# Side-chain swaps in a minibinder against a Mut7-C RNase domain protein

The binder covered a mixed surface on the Mut7-C RNase domain-containing protein from Nitrosopumilus sp. It included a helix rich in charged residues, the loop following it, and strands exposing both hydrophobic and charged side chains. The binder itself was a 79-residue, three-helix protein.

Target sequence: MHLMTQTQLAGSGGYVTADITDEQKKKADLGVGKLFLMPLGKIDESKISNYFCKQCNSEFSEAPKLKIENPNEELGQGMTLLVIGQYQCTKCNSVIGEYREFSKKE

Starting binder: QETEEEKEIKEIIKDIQKKIKQARKKLRKSGNKPEAMAMFRLLRNDIIFVIQEIVDAVVNGNSKHALAELAFILFLLAQ

The predicted pose of the binder on its target:
């Protein structure tokens, strides 16, 4: 077990409050803006205690819904977009934040 | 404790986000033409990938290499 710190992570449509490690926090602090609601990668829903939805202007004591798509889209230079994950408000379906996962040919 | 390289990386990431916002604004002015929308999607995904690579490198202690790679890629993308 390592230290986890409850941290508010901002996104384009709101924020989540999640227990994250210092390493995850460093990644989140480097990745800013609407392209990266969460730290650069997936946050396990069990680590999210609450979220705020800007559209609803309300906070919810639960994790937002995670909707996952697998586009498998080639981007060039050996890169493929494998996953788009969207954390959505449970009431209005607006996107709170999102992440992407890629693969790269060596 | 935040290093000088980490401060510089944060500033570069903010500049990239500004450039994406400007590109999106330009796309809206053009009427969201399909080919321009396709180019914007490719640009955004490439930039997100590069930012993720840079963040991973910084966490792994390779900040000088990450800065050099990021600066070069930004120069190429600005062309």
């Amino acid at each position: 077990m390592h230290l986890m710190t409850q941290t508010q992570l901002a996104g384009s449509g709101g924020y989540v409050t999640a227990d994250i490690t210092d390493e995850q926090k460093k990644k989140a602090d480097l990745g800013v803006g609407k392209l990266f609601l969460m730290p650069l990668g997936k946050i396990d829903e069990s680590k999210i205690s609450n979220y705020f939805c800007k559209q609803c202007n309300s906070e919810f004591s639960e994790a937002p819904k995670l909707k996952i798509e697998n586009p498998n889209e080639e981007l060039g230079q050996g890169m493929t977009l494998l996953v788009i994950g969207q954390y959505q408000c449970t009431k209005c379906n607006s996107v709170i934040g999102e992440y992407r996962e890629f693969s790269k040919k060596e | 404790q935040e290093t000088e390289e980490e401060k510089e990386i944060k500033e570069i990431i903010k500049d990239i986000q500004k450039k994406i916002k400007q590109a999106r604004k330009k796309l809206r002015k053009s009427g969201n033409k399909p080919e321009a929308m396709a180019m914007f999607r490719l640009l955004r995904n490439d930039i997100i990938f590069v930012i993720q690579e840079i963040v991973d490198a910084v966490v792994n202690g390779n900040s000088k290499h990450a800065l050099a790679e990021l600066a070069f890629i930004l120069f190429l993308l600005a062309q």

All structures were modelled, and every binding outcome is a prediction from those models, not a measurement. Each step made swaps in the binder and was compared with the baseline, the best design up to that point.

## 1. F49Y and V55L

On the binder's second helix, Phe49 lay against target Met79 and Phe102, and Val55 against target Lys27, Leu30 and Leu40. With F49Y and V55L, the design was predicted to bind better and became the baseline. Tyr49 kept both partners, Leu55 exchanged Leu40 for Pro39, and binder Arg41 gained a salt bridge to target Glu73. Leucine may have filled its site more fully, but the swaps were not separated.

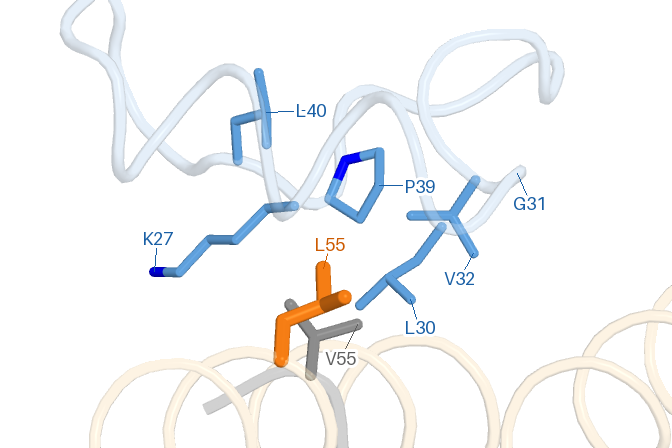
V55L near target Lys27, Leu30 and Pro39, with the old side chain gray, the new one orange and target residues blue. Throughout, dashed lines are the polar contacts of just the one model drawn; the discussion ignores those that don't recur across predictions.

## 2. R41Y, L42A and Q52E

Binder Arg41 paired with target Glu73, Leu42 touched target Leu75, and Gln52 contacted target Phe102 and hydrogen-bonded to the Arg100 backbone. Computed binding fell sharply with these three swaps, which were discarded. The complex could not be modelled reliably. Losing a charge pair, trimming a hydrophobic side chain and placing a carboxylate near the target backbone could each have contributed.

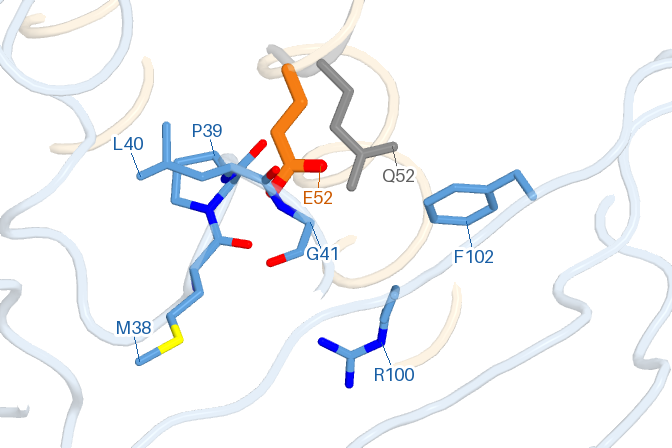
Q52E near target Met38, Arg100 and Phe102, with the variant laid onto the earlier design's pose.

## 3. R41A and F72Y

R41A removed the partner of target Glu73, while F72Y altered a third-helix residue with no stable target contact. Predicted affinity was lower, and the baseline stayed. No dependable binding geometry emerged. The lost salt bridge was a plausible cause, although an effect of Tyr72 could not be excluded.

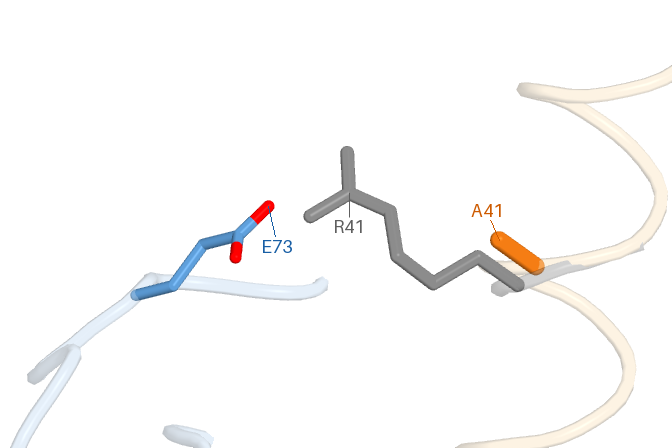
R41A beside target Glu73.

## 4. E2L

Glu2, in the binder's N-terminal loop, made no lasting contact with the target. The predicted effect of E2L was positive, and it was carried forward. Leu2 reached target Leu30, and binder Lys10 gained a hydrogen bond to the backbone of target Asp29. A nonpolar side chain probably covered Leu30 in a way glutamate could not.

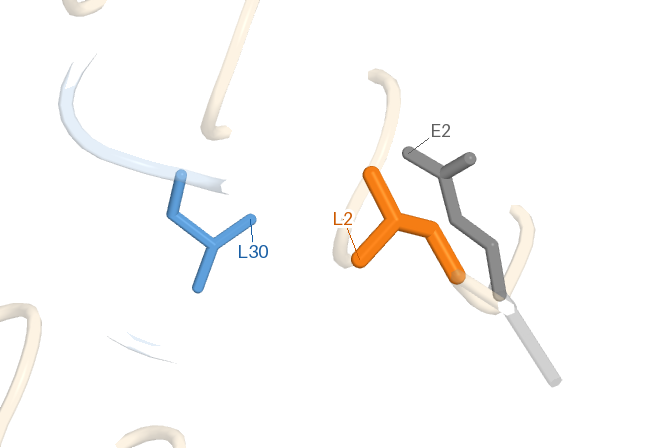
E2L beside target Leu30, with the old binder laid onto the new pose.

## 5. L55F and V59Y

Binder Leu55 met target Lys27, Leu30 and Pro39, and Val59 met target Glu23, Lys26 and Lys27. With aromatic rings at both positions, the design was predicted to bind far worse and was dropped. Its placement on the target was uncertain. Two bulky rings one turn apart may have crowded the target helix.

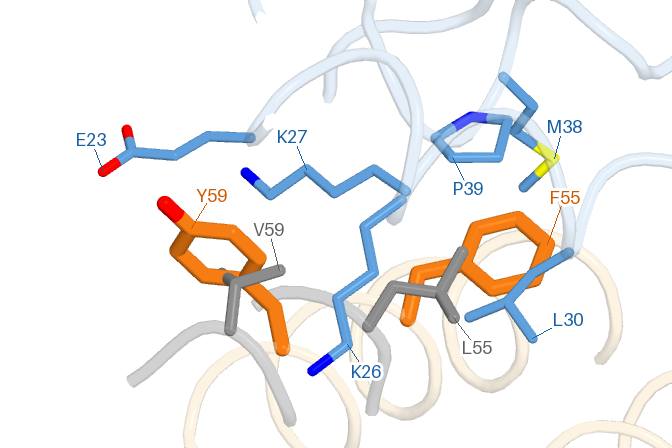
L55F and V59Y near target Glu23, Lys26, Lys27 and Leu30.

## 6. N45L and D46I

Binder Asn45 touched target Leu75 and hydrogen-bonded to target Arg100, while Asp46 only grazed Leu75. Computed binding went up with N45L and D46I, and both entered the baseline. Leu45 contacted target Leu75, Leu81 and Phe102, and Ile46 reached target Met79. Covering this hydrophobic strand surface apparently outweighed the lost hydrogen bond.

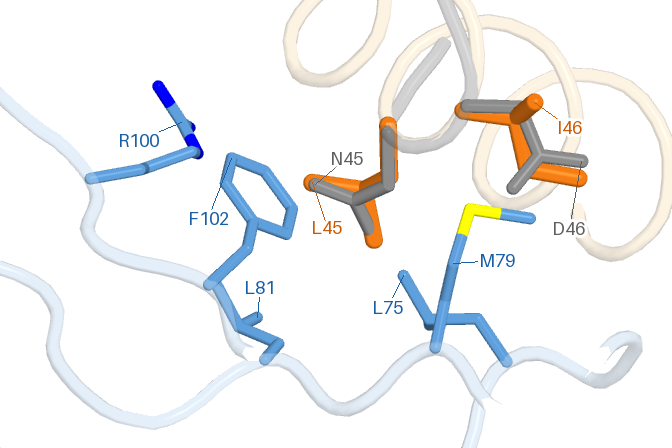
N45L and D46I among target Leu75, Met79, Leu81, Arg100 and Phe102.

## 7. Q17E and V59I

Gln17, on the binder's first helix, rested against target Val32, and Val59 against target Glu23, Lys26 and Lys27. The swaps left predicted affinity about level and were not kept. Glu17 only skimmed target Val32, Gly33 and Phe36, and Ile59 found no new partner.

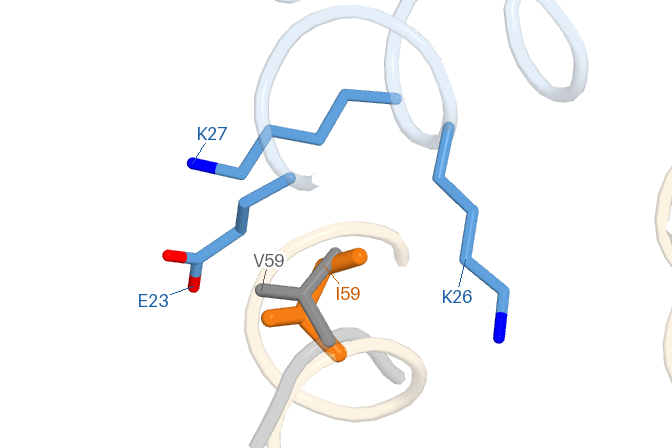
V59I beside target Glu23, Lys26 and Lys27.

## 8. L42K and Y49F

Binder Leu42 contacted target Leu75, and Tyr49 spanned target Met79, Phe102 and Lys104. The predicted effect was neutral, so the baseline stood. Lys42 brushed target Glu73, Glu74 and Leu75, while Phe49 retained all of tyrosine's partners. This suggested that the hydroxyl at position 49 was dispensable.

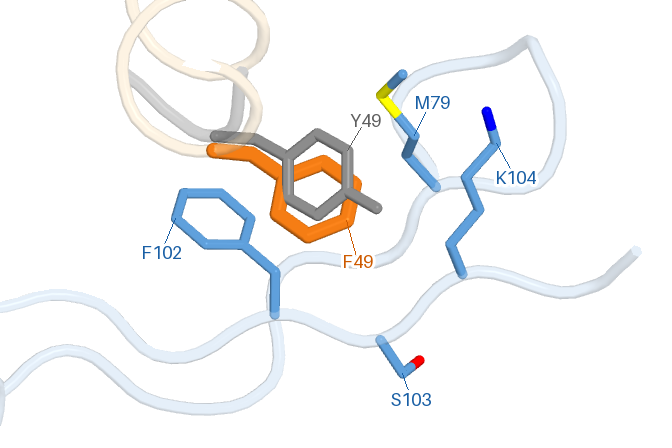
Y49F near target Met79, Phe102 and Lys104.

## 9. Q17E

Q17E was made alone, replacing the binder glutamine that touched target Val32. Computed binding hardly moved, and the swap was set aside. Glu17 hydrogen-bonded to the backbone of target Gly33 and contacted target Leu35, apparently trading one loop interaction for another of similar value.

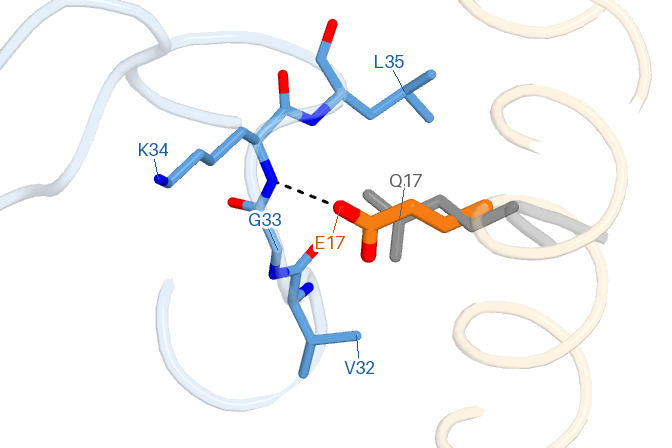
Q17E beside target Val32, Gly33, Lys34 and Leu35.

## 10. L45Q and I48F

Binder Leu45 covered target Leu75, Leu81 and Phe102, and Ile48 lay against target Met38 and Phe102. The variant was predicted to bind worse and was rejected. Gln45 kept Leu75 and hydrogen-bonded to target Arg100, as asparagine had, while Phe48 touched target Leu35, Met38 and Arg100. Both positions lost Phe102, which may explain the decline.

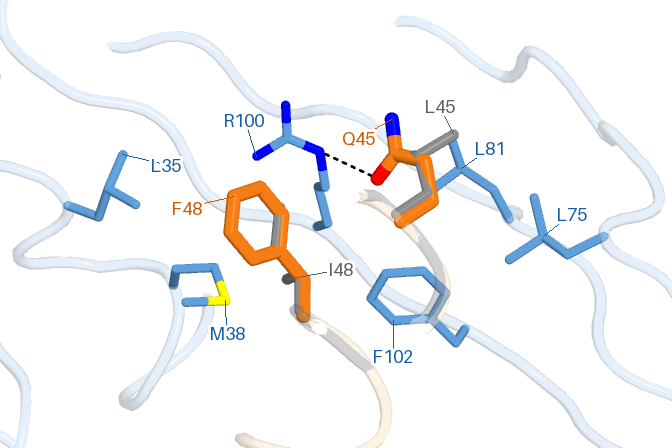
L45Q and I48F near target Met38, Leu75, Arg100 and Phe102.

## 11. E4P

Glu4, at the start of the binder's first helix, had no persistent target contact. Predicted affinity was essentially unchanged by E4P, which was not retained. Pro4 also stayed clear of the target, while binder Lys10 gained contact with target Asp29 and Gln17 lost target Val32. Proline is often tolerated in a helix's first turn.

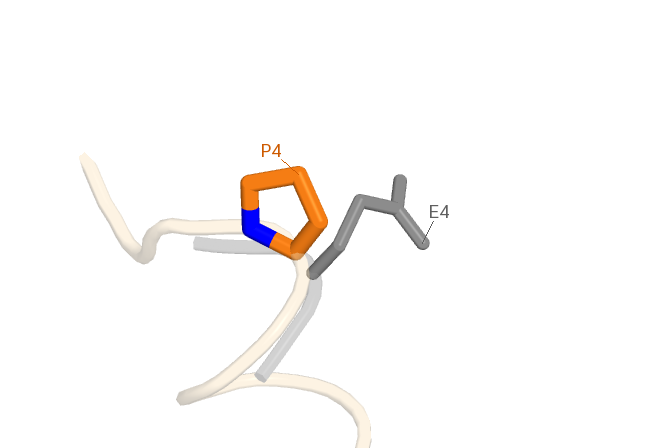
E4P, with no target residue close enough to be drawn.

## 12. V59I

V59I alone lengthened the binder side chain facing target Glu23, Lys26 and Lys27. Computed binding held steady, and valine remained. Ile59 touched the same residues, and binder Lys10 picked up target Asp29. The extra carbon seemed to offer little at this polar site.

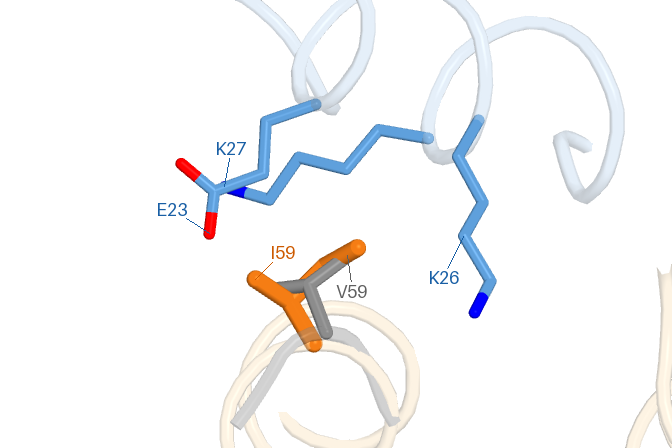
V59I against target Glu23, Lys26 and Lys27.

## 13. R41K, I46M and V59Q

Binder Arg41 paired with target Glu73, Ile46 touched target Met79, and Val59 faced target Glu23, Lys26 and Lys27. The predicted effect of the three swaps was strongly negative, and none was kept. No trustworthy complex was obtained, so the cause remained unresolved. Although lysine preserved the charge, its shorter reach may have suited Glu73 less well.

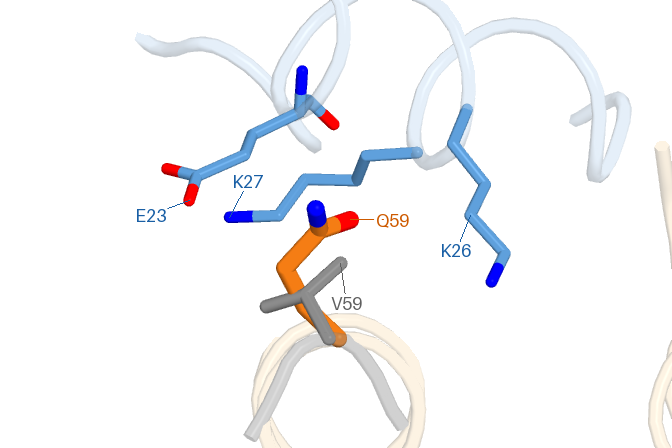
V59Q near target Glu23, Lys26 and Lys27.

## 14. L45H and L55P

Binder Leu45 contacted target Leu75, Leu81 and Phe102, and Leu55 contacted target Leu30 and Pro39. Predicted affinity was much lower after these swaps, leaving the baseline in place. His45 lost Leu81, whereas Pro55 kept both partners and added target Lys27. The Arg41 salt bridge and the contact between binder Gln52 and target Phe102 also disappeared. Proline probably strained the second helix, and histidine may have been too polar for its site.

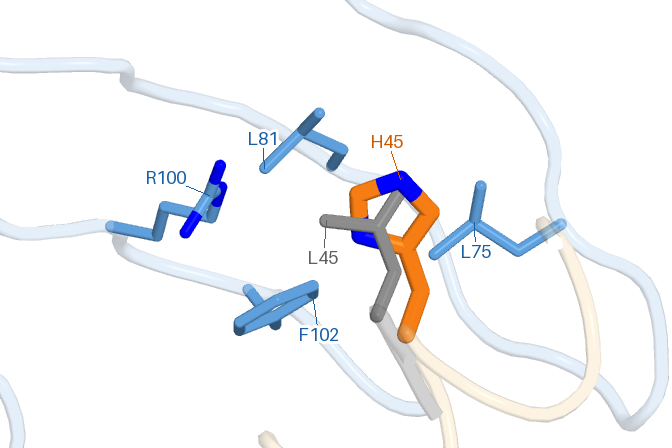
L45H among target Leu75, Leu81, Arg100 and Phe102.

## 15. Q17E, V50Y and V59I

Binder Gln17 touched target Val32, Val50 had no regular target partner, and Val59 faced target Glu23, Lys26 and Lys27. Computed binding went up, and all three swaps were adopted. Tyr50 reached target Met79, Glu17 moved to target Leu35 and Phe36, and Ile59 kept valine's partners. Binder Ile48 and Gln52 lost their links to target Met38, and Leu55 lost target Pro39. Because the other two swaps had been neutral together in step 7, V50Y was the likely source of the gain, perhaps through its ring covering the methionine.

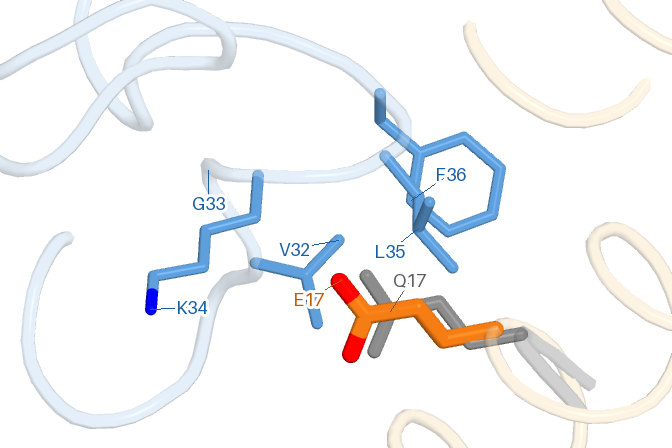
Q17E beside target Val32, Gly33, Leu35 and Phe36.

## 16. I20L, I54A and A78Q

Binder Ile20 touched target Phe36, while Ile54 and Ala78, on the second and third helices, made no sustained target contact. This variant was predicted to bind better and became the baseline. None of the new side chains engaged the target, but binder Lys10, Ile48 and Leu55 gained contacts with target Leu30, Met38 and Pro39, respectively. Direct contacts did not explain the result, which may reflect a shift in how the helices settled.

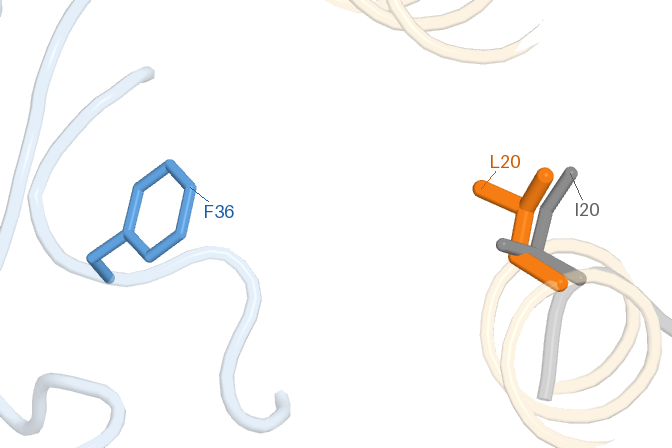
I20L near target Phe36.

## 17. Q52W

Binder Gln52 hydrogen-bonded to the backbones of target Met38 and Arg100 and touched target Phe102. With Q52W, computed binding went down, and glutamine was retained. Trp52 kept Phe102 but made neither hydrogen bond, and binder Glu17, Leu45 and Ile48 lost target Leu35, Phe102 and Met38, respectively. The site appeared to favor a slender amide able to bridge two stretches of backbone.

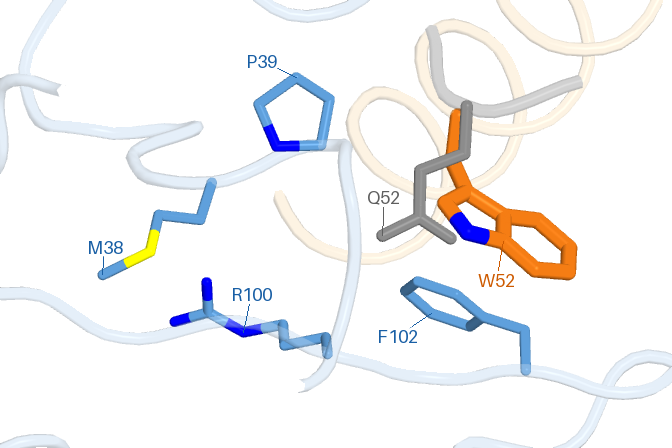
Q52W among target Met38, Pro39, Arg100 and Phe102.

## 18. Y49V

Binder Tyr49 extended across target Met79, Phe102 and Lys104. The predicted effect of Y49V was negative, so tyrosine stayed. Val49 kept Met79 and Phe102 but fell short of Lys104, which formed a salt bridge with binder Glu53. That pairing apparently did not compensate for the ring's broader coverage.

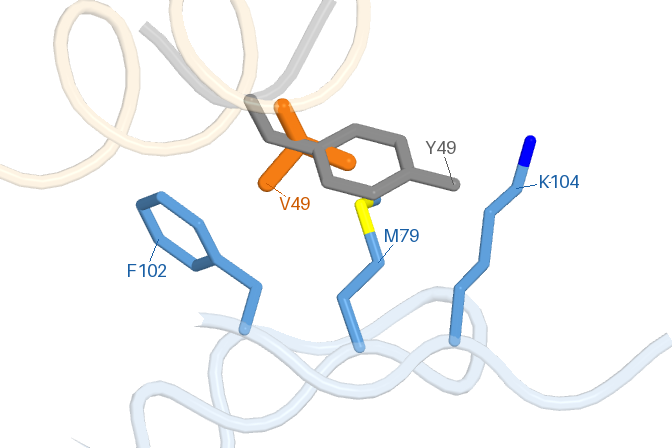
Y49V near target Met79, Phe102 and Lys104.

## 19. I59V

Binder Ile59 contacted target Glu23, Lys26 and Lys27. Restoring valine gave about the same predicted affinity, and the baseline was unchanged. Val59 lost only Lys26, consistent with the two residues being interchangeable here.

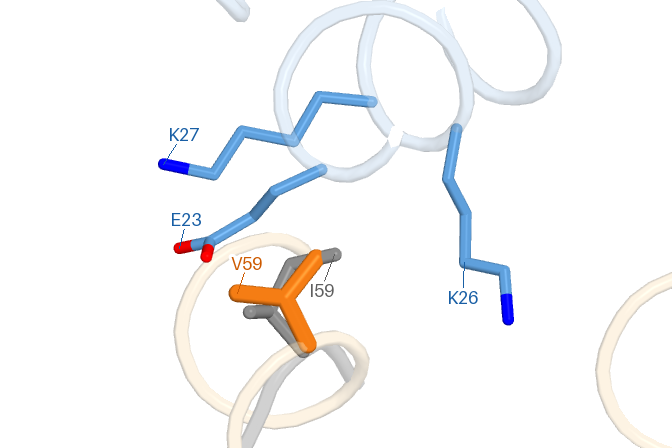
I59V beside target Glu23, Lys26 and Lys27.

## The final design and the target's preferences

The best design came from step 16. It had a confidently modelled interface and was predicted to bind far better than the starting binder.

Final binder: QLTEEEKEIKEIIKDIEKKLKQARKKLRKSGNKPEAMAMFRLLRLIIIYYIQEALDAVINGNSKHALAELAFILFLLQQ

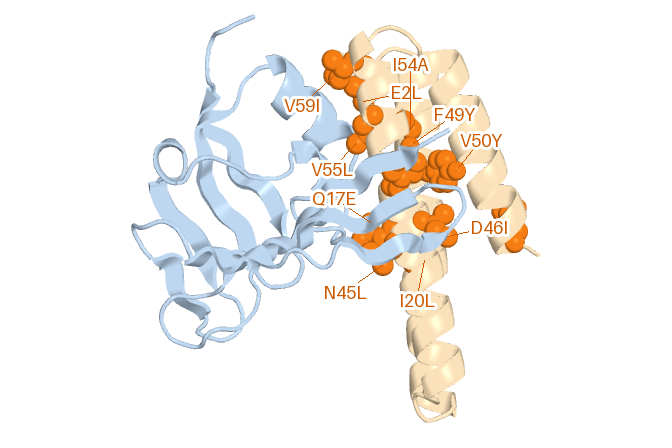
The final complex, with the target pale blue, the binder pale orange and side chains that differ from the start as orange spheres.

The predictions favored a second helix that covered target Leu75, Met79, Leu81 and Phe102 with hydrophobic side chains. On the binder, this meant Leu45 and Ile46 alongside Ile48, an aromatic ring at position 49, and probably Tyr50. Target Leu30 anchored another nonpolar cluster, comprising binder Leu2, Leu55 and Val58, while either valine or isoleucine served at position 59.

Among polar residues, the models favored binder Gln52 for its hydrogen bonds to the target backbone. Arg41, paired with target Glu73, also appeared worth keeping, though it was only ever replaced alongside other swaps. Binder Glu6 and Asp56 formed untested salt bridges to target Lys26 and Lys27.

The predictions argued most directly against tryptophan at binder position 52 and valine at 49. Evidence from combined swaps also counted against polar residues at 45, paired aromatic rings at 55 and 59, and proline within the second helix.